The surface this antibody Fv covers is a largely acidic stretch of helix and loop, broken by aromatic and small nonpolar side chains, on the DUF4327 domain-containing protein of Halomicronema hongdechloris. All structures and binding outcomes here are computed rather than measured.

Target sequence: MQDTMTNQQVAHPMMKFQRQVQSLVNSKVVKSHDPLWKIALLFGNDWAYWRRELEEFDFTTQDPIEELLAVESWEE

Starting Fv: VH: EVQLQQSGAELVKPGASVKLSCTASGFSITRAKFHWVKQRPEQGLEWIGRIQVSINITKYDPKFQGKATITADTSSNAAYLQLSSLTSEDTAVYFCAREKNGLGYWGQGTLVTVSS VL: DIVLTQSPASLAVSLGQRATISCRASESLYNGEDDWLHWYQQKPGQPPKLLIYRASNLASGIPTRFSGSGSRTDFTLTINPVEADDVATYYCQQQYDLPWAFGGGTKLEIK

Computed backbone of the complex, before any changes:
């Protein structure tokens, strides 16, 4: 959601995931060219949920992390 | 029903360029991944590259860097393959395919013939 | 780059018999969750058709007489029993590391 109006917008769950993954890259825990499956253990029990969400958006665990990080909008 | 309809056969001269199209029906390409695959006569399948449409990011086999350009246009619901500086080695059938658990949906192929 | 080697290059099998096609990868295709190896069938004048994805999952609409097995570097496509409609060339494909790659193909004929 654009911040052109005001106030508290409920962020799409994938935005939260995306920010968490960006933090892992910034901290050099993983590299942006690594495939998504490399973060699986870092999410523990939550990975099954995020894997399913990734598939809903036509990502696979073989896709590079940088492709997830490049998404600008999760609506629709 | 999901369908990928490719553009018609091309007969072109060496040094020219061509742009092949792959139009989707039965789904929107906005989040799709499309691949292009080359098959020369009597030879196997060669992966050219793919585009992740939602983020407009492409990946290529290094052998096709500079030869192939993959694009997509969500308004026409189509993906494209442009081949430049054509030589006889580019004579082949070119397939588009949509990735969904492997390459699950394929176009019918487009024959490109490069002759002098 | 990952090289996929299929064997045999061709085989002839009697109707009703079992056909086995091998695909060997130069590196493991296992990512900790799945083996990223797919199988396709191609008949002359037609596009390839997906049979098996991620080593052992049967694609939608594909008969159960097709099955995939193996892991890491060694994979097998099994057709049992072979029917006349199975005359085709079969390709494996890896989706583990760029560039994605196909095997050289295996031609199946009826003896």
């Amino acid at each position: 959601m654009q911040d052109t109006m005001t106030n508290q917008q409920v962020a799409h769950p994938m935005m939260k995931f995306q920010r968490q993954v960006q933090s892992l890259v910034n901290s050099k825990v993983v590299k942006s060219h690594d495939p998504l499956w490399k973060i699986a253990l870092l999410f523990g029990n939550d990975w099954a949920y995020w894997r399913r969400e990734l598939e809903e958006f036509d990502f696979t665990t073989q896709d590079p992390i940088e492709e997830l990080l490049a998404v600008e909008s999760w609506e629709e | 029903e999901v369908q990928l309809q490719q553009s018609g056969a091309e007969l072109v001269k060496p040094g020219a360029s061509v742009k092949l199209s792959c139009t989707a029906s039965g789904f929107s390409i906005t989040r799709a991944k499309f691949h292009w695959v080359k098959q020369r006569p009597e030879q196997g399948l060669e992966w050219i590259g793919r585009i992740q449409v939602s983020i407009n990011i492409t990946k290529y086999d290094p052998k096709f860097q500079g030869k192939a350009t993959i694009t997509a246009d969500t308004s026409s619901n189509a993906a494209y393959l442009q081949l430049s500086s054509l030589t006889s080695e580019d004579t082949a059938v070119y397939f588009c395919a949509r990735e969904k658990n492997g390459l699950g949906y394929w176009g019918q192929g487009t024959l490109v013939t490069v002759s002098s | 780059d990952i090289v996929l080697t299929q064997s045999p290059a061709s085989l002839a099998v009697s109707l009703g018999q079992r056909a086995t096609i091998s695909c060997r990868a130069s590196e493991s295709l296992y990512n900790g969750e799945d083996d990223w190896l797919h199988w396709y069938q191609q008949k002359p004048g037609q596009p390839p058709k997906l049979l098996i994805y991620r080593a052992s999952n049967l694609a939608s609409g594909i008969p159960t007489r097709f099955s995939g097995s193996g892991s890491r570097t060694d994979f097998t496509l099994t057709i049992n029993p072979v029917e006349a409609d199975d005359v085709a060339t079969y390709y494996c494909q890896q989706q583990y590391d760029l560039p994605w790659a196909f095997g050289g193909g295996t031609k199946l004929e009826i003896k």

Numbering runs sequentially along each chain, without an antibody scheme. Each step modifies the template, meaning the best design so far.

## Step 1: Charged side chains

We begin with heavy-chain p.Lys59Pro/p.Lys100Met and light-chain p.Asp34Ser. The original residues form salt bridges with target Glu66, Asp58 and Arg51, respectively. Relative to the template, these replacements make the predicted interaction neither stronger nor weaker, so the starting design stays.

The bridges vanish, and only the proline grazes the target, at Glu67. These ion pairs may contribute little, as is common when water competes for the charges.

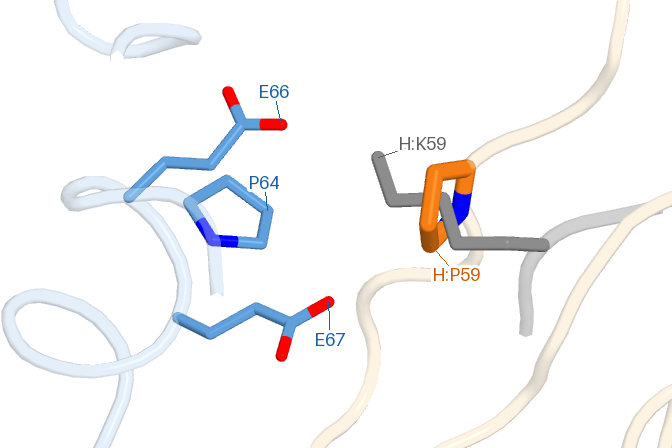
Heavy-chain p.Lys59Pro is shown with the old side chain in gray, the new one in orange, and target Pro64, Glu66 and Glu67 in blue. In every panel, a dashed line is a polar contact in that particular model; only those that persist from model to model count as bonds in the text.

## Step 2: CDR-H1 and CDR-H2

Next comes heavy-chain p.Lys33Glu/p.Ile55Leu/p.Lys59Glu. In that chain, Lys33 pairs with target Asp63 and hydrogen-bonds to the Asp58 backbone, Ile55 rests on target Glu67, Ala70 and Val71, and Lys59 pairs with target Glu66. Per the model, the combination probably impairs recognition severely, and it is discarded.

No reliable binding arrangement emerges. Repulsion between the new glutamates and the acidic surface is a plausible cause.

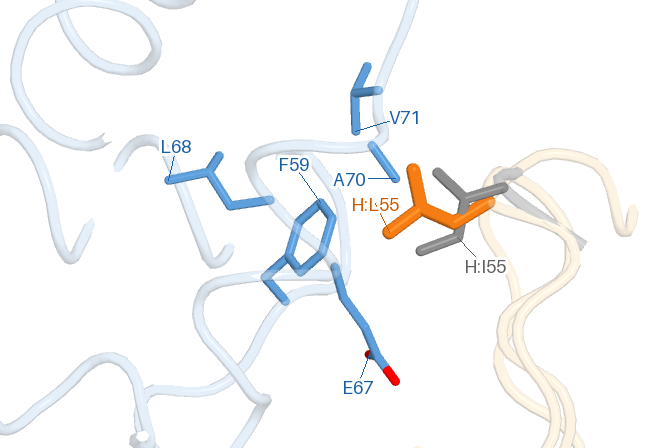
Heavy-chain p.Ile55Leu is superimposed on the earlier design's pose, near target Glu67, Ala70 and Val71.

## Step 3: Hydroxyl groups

Consider heavy-chain p.Thr30Ser/p.Ile55Thr/p.Lys59Tyr. The original threonine has no lasting contact, the isoleucine lies against target Glu67, Ala70 and Val71, and the lysine bridges to target Glu66. In this variant, the modelled bond with the target is stronger than in the template, and all three replacements carry forward.

Heavy-chain Thr55 still meets target Ala70 and Val71, while heavy-chain Tyr59 covers target Pro64 and Glu67 and hydrogen-bonds to Glu66. Neighbouring CDR-H2 residues also gain packing, so the whole loop may sit better, but no single replacement can be credited.

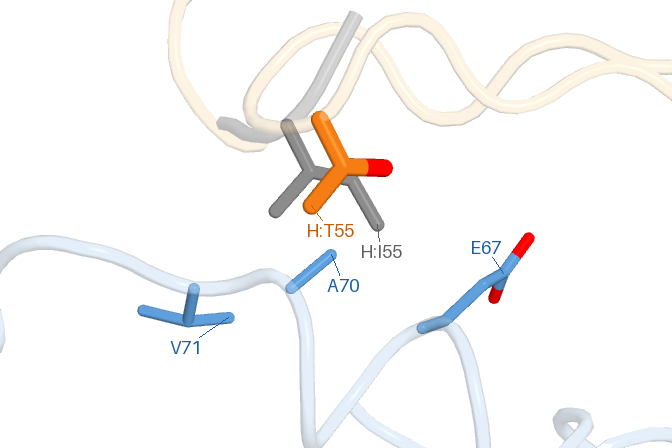
Heavy-chain p.Ile55Thr appears with target Glu67, Ala70 and Val71.

## Step 4: Aromatic rings

Take heavy-chain p.Arg31Phe/p.Tyr59Glu with light-chain p.Tyr96Ala. The arginine touches target Phe57 and the Glu75 backbone, the heavy-chain tyrosine target Pro64, Glu66 and Glu67, and the light-chain tyrosine target Trp37 and Gln62. Relative to the template, this set makes the predicted interaction much weaker and is dropped.

The phenylalanine finds target Phe57, Trp74 and Glu76, and the alanine keeps a backbone hydrogen bond to target Gln62. However, the glutamate approaches target Glu67, and heavy-chain Arg50 loses its bridge to target Asp63. Charge repulsion probably contributes.

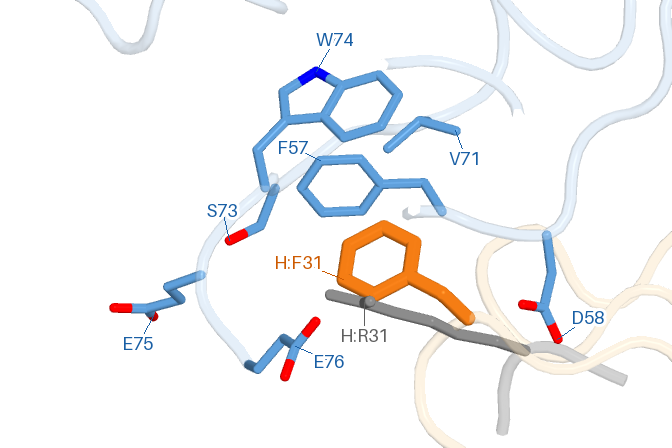
Heavy-chain p.Arg31Phe appears with target Phe57, Trp74 and Glu76.

## Step 5: CDR-H2 and CDR-L1

Heavy-chain p.Thr55Asp accompanies light-chain p.Asn31Ala/p.Glu33His. The threonine contacts target Ala70 and Val71. The asparagine touches target Trp37 and hydrogen-bonds to Thr61 and Gln62, while the glutamate engages target Trp47 and Arg51. Per the model, these replacements probably impair recognition greatly, so the template stands.

The complex is too uncertain for its contacts to be read. Aspartate may be ill suited to a nonpolar patch bordered by acids, and alanine cannot supply asparagine's side-chain hydrogen bonds.

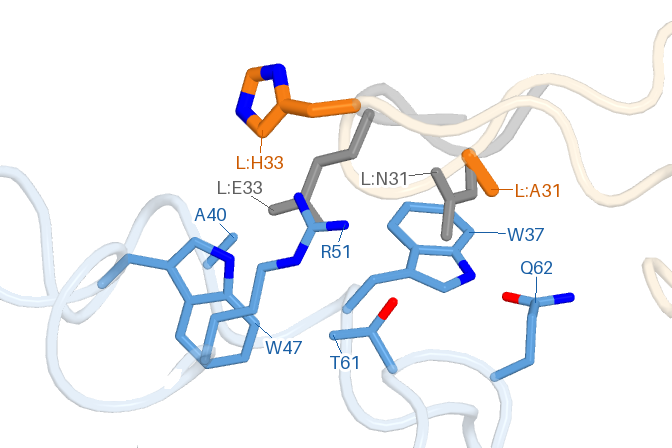
Light-chain p.Asn31Ala/p.Glu33His appears with target Trp37, Trp47, Arg51, Thr61 and Gln62.

## Step 6: Basic and aromatic residues

Here heavy-chain p.Tyr59Lys/p.Lys100Arg joins light-chain p.Trp36Tyr. The outgoing tyrosine touches target Pro64, Glu66 and Glu67, the CDR-H3 lysine pairs with target Asp58, and the framework tryptophan covers target Thr60 and Gln62. In this variant, the computed bond is weaker than in the template, which is retained.

The arginine bridges to target Glu56 and Asp58, and the new tyrosine preserves the packing while adding hydrogen bonds to target Thr61. The new lysine only brushes target Glu67, and nearby CDR-H2 packing is lost. Extra polar contacts evidently need not improve a prediction.

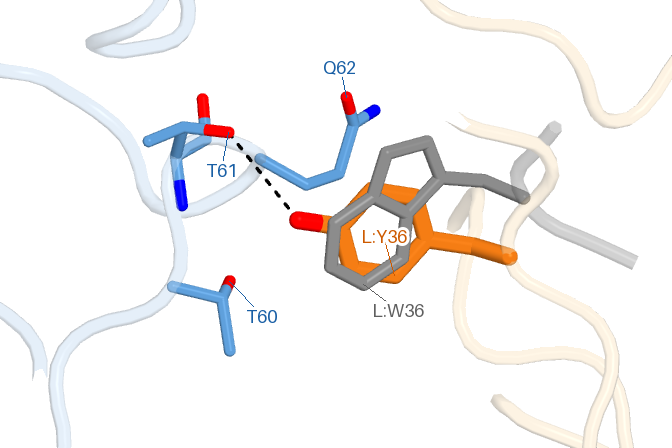
Light-chain p.Trp36Tyr appears with target Thr60, Thr61 and Gln62.

## Step 7: A CDR-H2 serine

Heavy-chain p.Ser54Gln lengthens a residue with no persistent target contact. Relative to the template, it makes the predicted interaction stronger, and this variant becomes the template.

The glutamine reaches target Val71, although heavy-chain Tyr59 slips off target Glu67. The longer side chain probably helps by covering nonpolar surface beyond serine's reach.

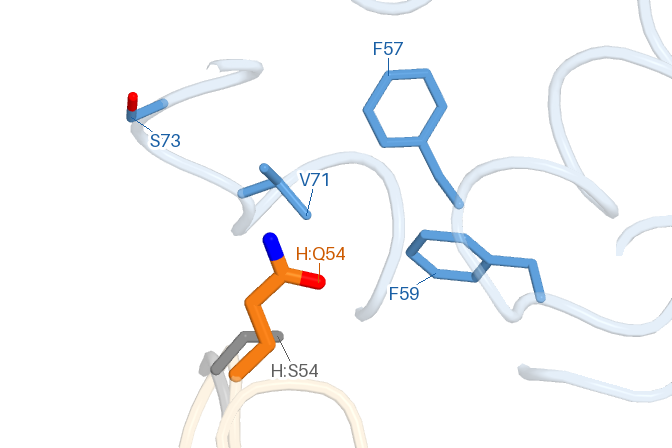
Heavy-chain p.Ser54Gln appears with target Phe57, Phe59, Val71 and Ser73.

## Step 8: A CDR-L1 aspartate

Light-chain p.Asp35Tyr also alters a residue without a regular partner on the target. Per the model, it probably leaves recognition intact, and the template is unchanged.

The tyrosine finds no stable contact either, suggesting that this position lies outside the working interface.

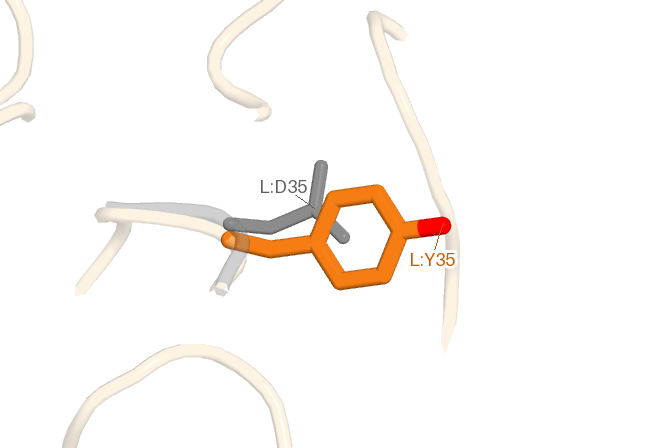
Light-chain p.Asp35Tyr is shown with no target residue near enough to draw.

## Step 9: Both variable domains

Now heavy-chain p.Thr55Lys comes with light-chain p.Glu33Gln/p.Trp36His. The threonine rests on target Ala70 and Val71, the glutamate hydrogen-bonds to target Trp47, and the tryptophan covers target Thr60 and Gln62. In this variant, the expected bond is far weaker than in the template, and nothing is kept.

The lysine trades target Val71 for a bridge to Glu72, the glutamine shifts to target Trp37, and the histidine retains only target Gln62. Light-chain Gln95 also loses its backbone hydrogen bond to that residue. A poorer fit in both chains may outweigh the new ion pairing.

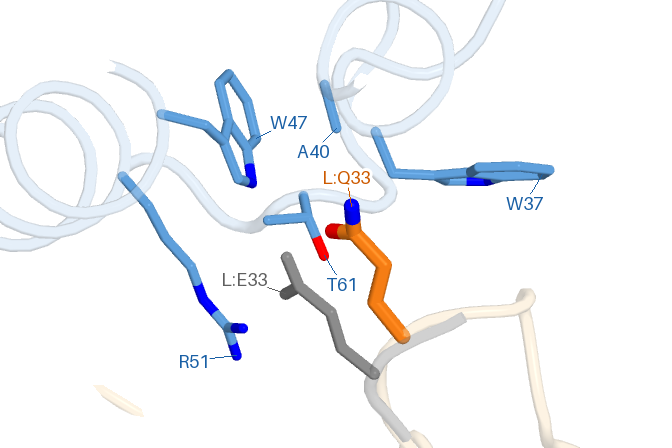
Light-chain p.Glu33Gln appears with target Trp37, Trp47 and Arg51.

## Step 10: Cyclic side chains

This step combines heavy-chain p.Gln52His with light-chain p.Leu29Pro/p.Leu98Phe. The glutamine touches target Glu67, light-chain Leu29 has no lasting contact, and light-chain Leu98 skims target Pro64. Per the model, the combination probably enhances recognition, and all three replacements enter the template.

The histidine contacts target Phe59 as well as Glu67, the phenylalanine settles on target Pro64, and the new proline has no steady partner. Aromatic rings often pack well against proline and other aromatics, so either new contact could explain the gain.

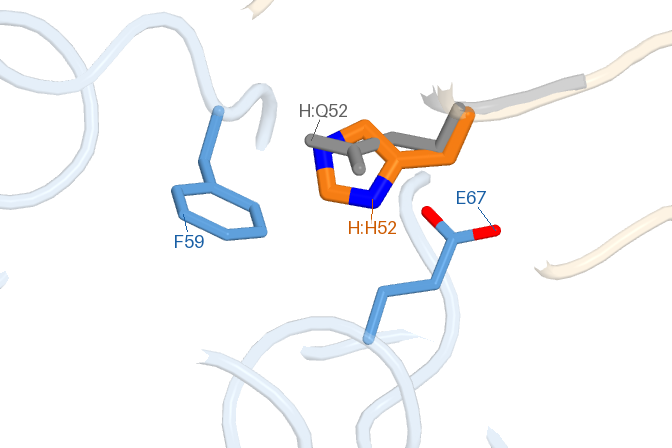
Heavy-chain p.Gln52His appears with target Phe59 and Glu67.

## Step 11: A CDR-L1 glutamate

Light-chain p.Glu33Trp replaces a residue that lies against target Arg51 and forms a salt bridge with it. In this variant, the predicted bond is about as strong as in the template, so glutamate stays.

The tryptophan spreads across target Trp37, Ala40, Trp47 and Arg51, while light-chain Asn31 loses packing against target Gln62. The broader contact may simply offset that loss and the missing bridge.

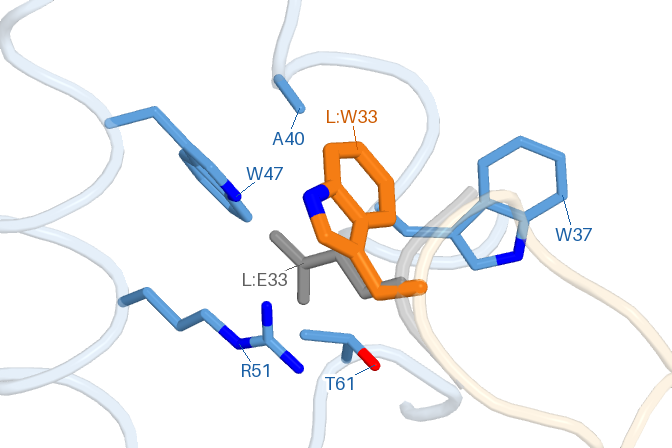
Light-chain p.Glu33Trp appears with target Trp37, Ala40, Trp47 and Arg51.

## Step 12: Arginine placement

In heavy-chain p.Arg31Val/p.Arg50Tyr/p.Gln54Arg, the outgoing residues respectively contact target Phe57 and Asp58, bridge to target Asp63 and Glu67, and touch target Val71. Relative to the template, the set makes the modelled interaction weaker and is not adopted.

The valine scarcely reaches target Asp58, and the tyrosine hydrogen-bonds to target Glu67 without balancing its charge. The new arginine keeps target Val71 and bonds to the Ser73 backbone. Losing the original arginines' interactions is the likely cost.

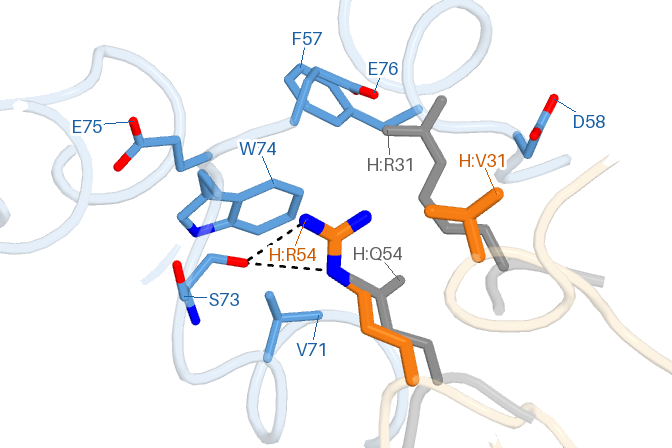
Heavy-chain p.Arg31Val/p.Gln54Arg appears with target Phe57, Asp58, Val71 and Ser73.

## Step 13: CDR-H2 and CDR-H3

Next is heavy-chain p.Thr55Gln/p.Tyr59Pro/p.Glu99Tyr. In the template, the threonine meets target Glu67, Ala70 and Val71, the tyrosine engages target His33, Pro64 and Glu66, and the glutamate sits near like-charged target Asp63. Per the model, these replacements probably impair recognition sharply, and they are set aside.

The new tyrosine touches target Thr60, but the proline has no stable contact and the glutamine holds only target Glu67. Heavy-chain Arg31 also releases target Asp58. Uncovering target Ala70 and Val71 may cost more than relieving repulsion returns.

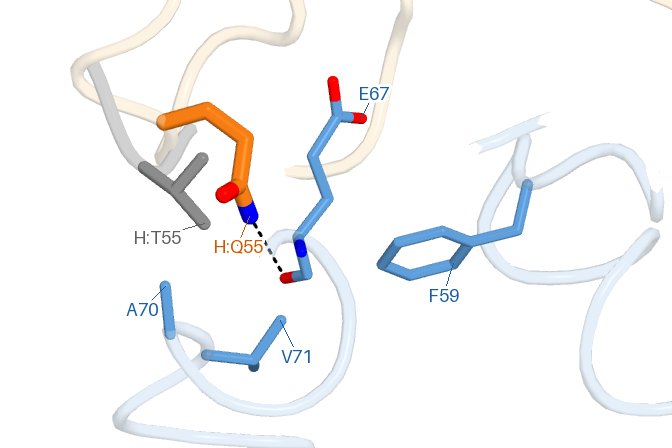
Heavy-chain p.Thr55Gln appears with target Phe59, Glu67, Ala70 and Val71.

## Step 14: Around the target's central loop

Heavy-chain p.Glu99Leu is paired with light-chain p.Asn31Tyr/p.Phe98Trp. The glutamate neighbours target Asp63, the asparagine engages target Trp37, Thr61 and Gln62, and the phenylalanine rests on target Pro64. In this variant, the computed bond is much weaker than in the template, which remains in place.

The leucine and tryptophan make only glancing contact. The tyrosine keeps the asparagine's partners but lacks its hydrogen bond to target Thr61, and nearby light-chain residues lose a bridge to target Arg51 and packing on Thr60. The bulkier rings may disturb a close fit.

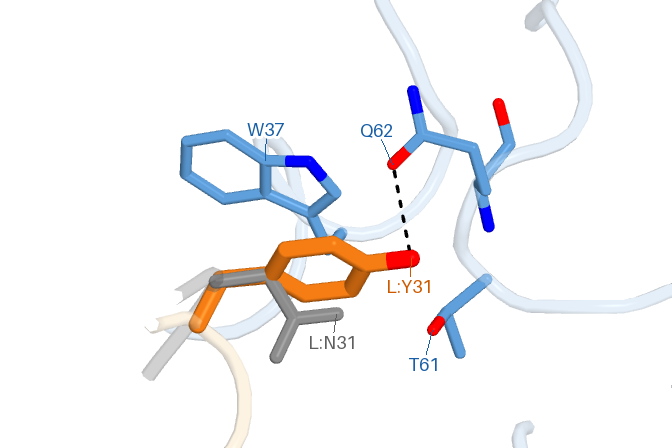
Light-chain p.Asn31Tyr appears with target Trp37, Thr61 and Gln62.

## Step 15: A ring and two amides

Consider heavy-chain p.Ile57Phe/p.Tyr59Gln with light-chain p.Glu33Gln. The isoleucine lies along target Glu66 and Glu67, the tyrosine contacts target His33, Pro64 and Glu66, and the glutamate pairs with target Arg51. Relative to the template, the combination makes the predicted interaction weaker and is left behind.

Both glutamines keep some packing but lose their predecessors' polar interactions. The new phenylalanine extends to target Pro64 as light-chain Phe98 leaves it, so the rings may compete for that surface.

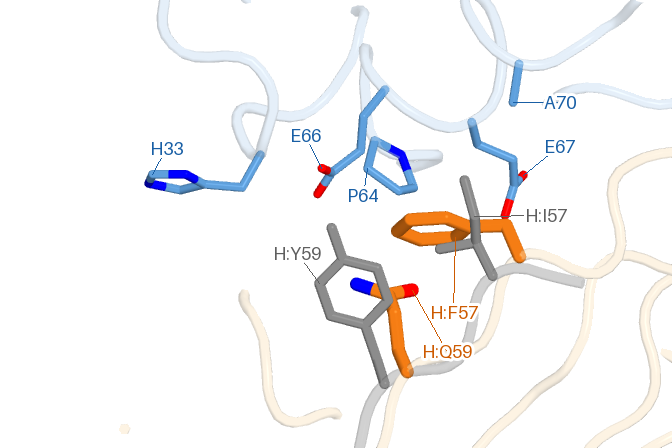
Heavy-chain p.Ile57Phe/p.Tyr59Gln appears with target His33, Pro64, Glu66 and Glu67.

## Step 16: A CDR-H2 tyrosine

Heavy-chain p.Tyr59Val removes a side chain that covers target Pro64 and hydrogen-bonds to His33 and Glu66. Per the model, it probably leaves recognition intact, and the template keeps its tyrosine.

Valine makes no lasting contact, while heavy-chain Lys100 regains a bridge to target Asp58. The tyrosine's contacts thus seem dispensable, which cautions against using them to explain the earlier combined steps.

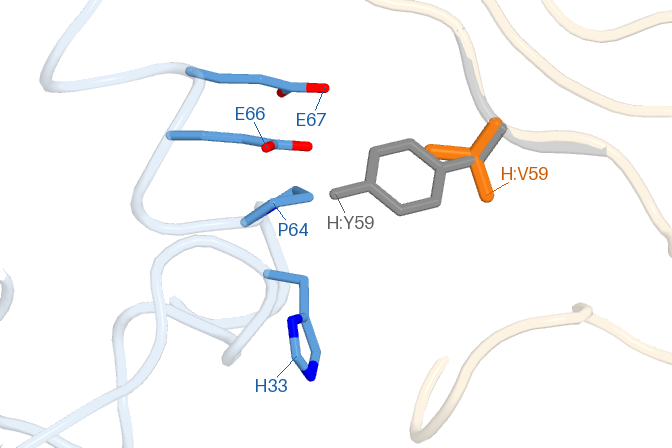
Heavy-chain p.Tyr59Val appears with target His33, Pro64, Glu66 and Glu67.

## The resulting design

The best design carries heavy-chain p.Thr30Ser/p.Gln52His/p.Ser54Gln/p.Ile55Thr/p.Lys59Tyr and light-chain p.Leu29Pro/p.Leu98Phe. Its interface is confidently modelled, and its predicted binding is far better than that of the starting Fv.

Final Fv: VH: EVQLQQSGAELVKPGASVKLSCTASGFSISRAKFHWVKQRPEQGLEWIGRIHVQTNITYYDPKFQGKATITADTSSNAAYLQLSSLTSEDTAVYFCAREKNGLGYWGQGTLVTVSS VL: DIVLTQSPASLAVSLGQRATISCRASESPYNGEDDWLHWYQQKPGQPPKLLIYRASNLASGIPTRFSGSGSRTDFTLTINPVEADDVATYYCQQQYDFPWAFGGGTKLEIK

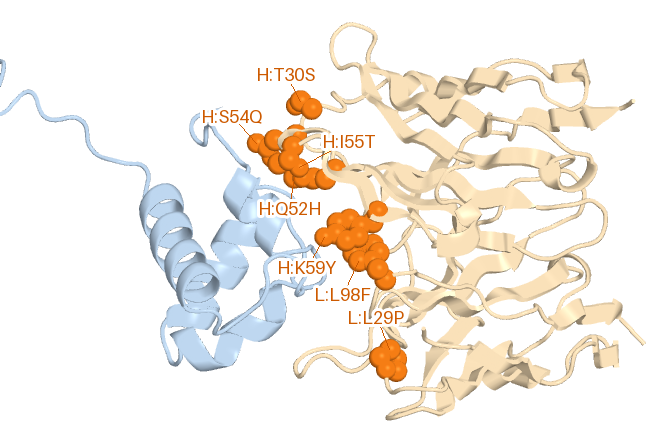
The final complex shows the target in pale blue and the binder in pale orange, with side chains that differ from the start as orange spheres.

The predictions favor basic residues at heavy-chain 31, 33 and 50, facing target Asp58, Asp63 and Glu67, with close packing around them. Glutamine at heavy-chain 54, reaching target Val71, is the only gain isolated by a single replacement. Combined steps support a compact threonine at heavy-chain 55, histidine at heavy-chain 52 against target Phe59, and phenylalanine at light-chain 98 against target Pro64. They also support keeping light-chain Asn31 and Trp36 along target Thr60 to Gln62.

Heavy-chain 59 tolerates valine, light-chain 33 tryptophan and light-chain 35 tyrosine. Judging from combined replacements, the predictions disfavor acids at heavy-chain 33 and 59, charged or longer residues at heavy-chain 55, and extra bulk at heavy-chain 57 or light-chain 31 and 98.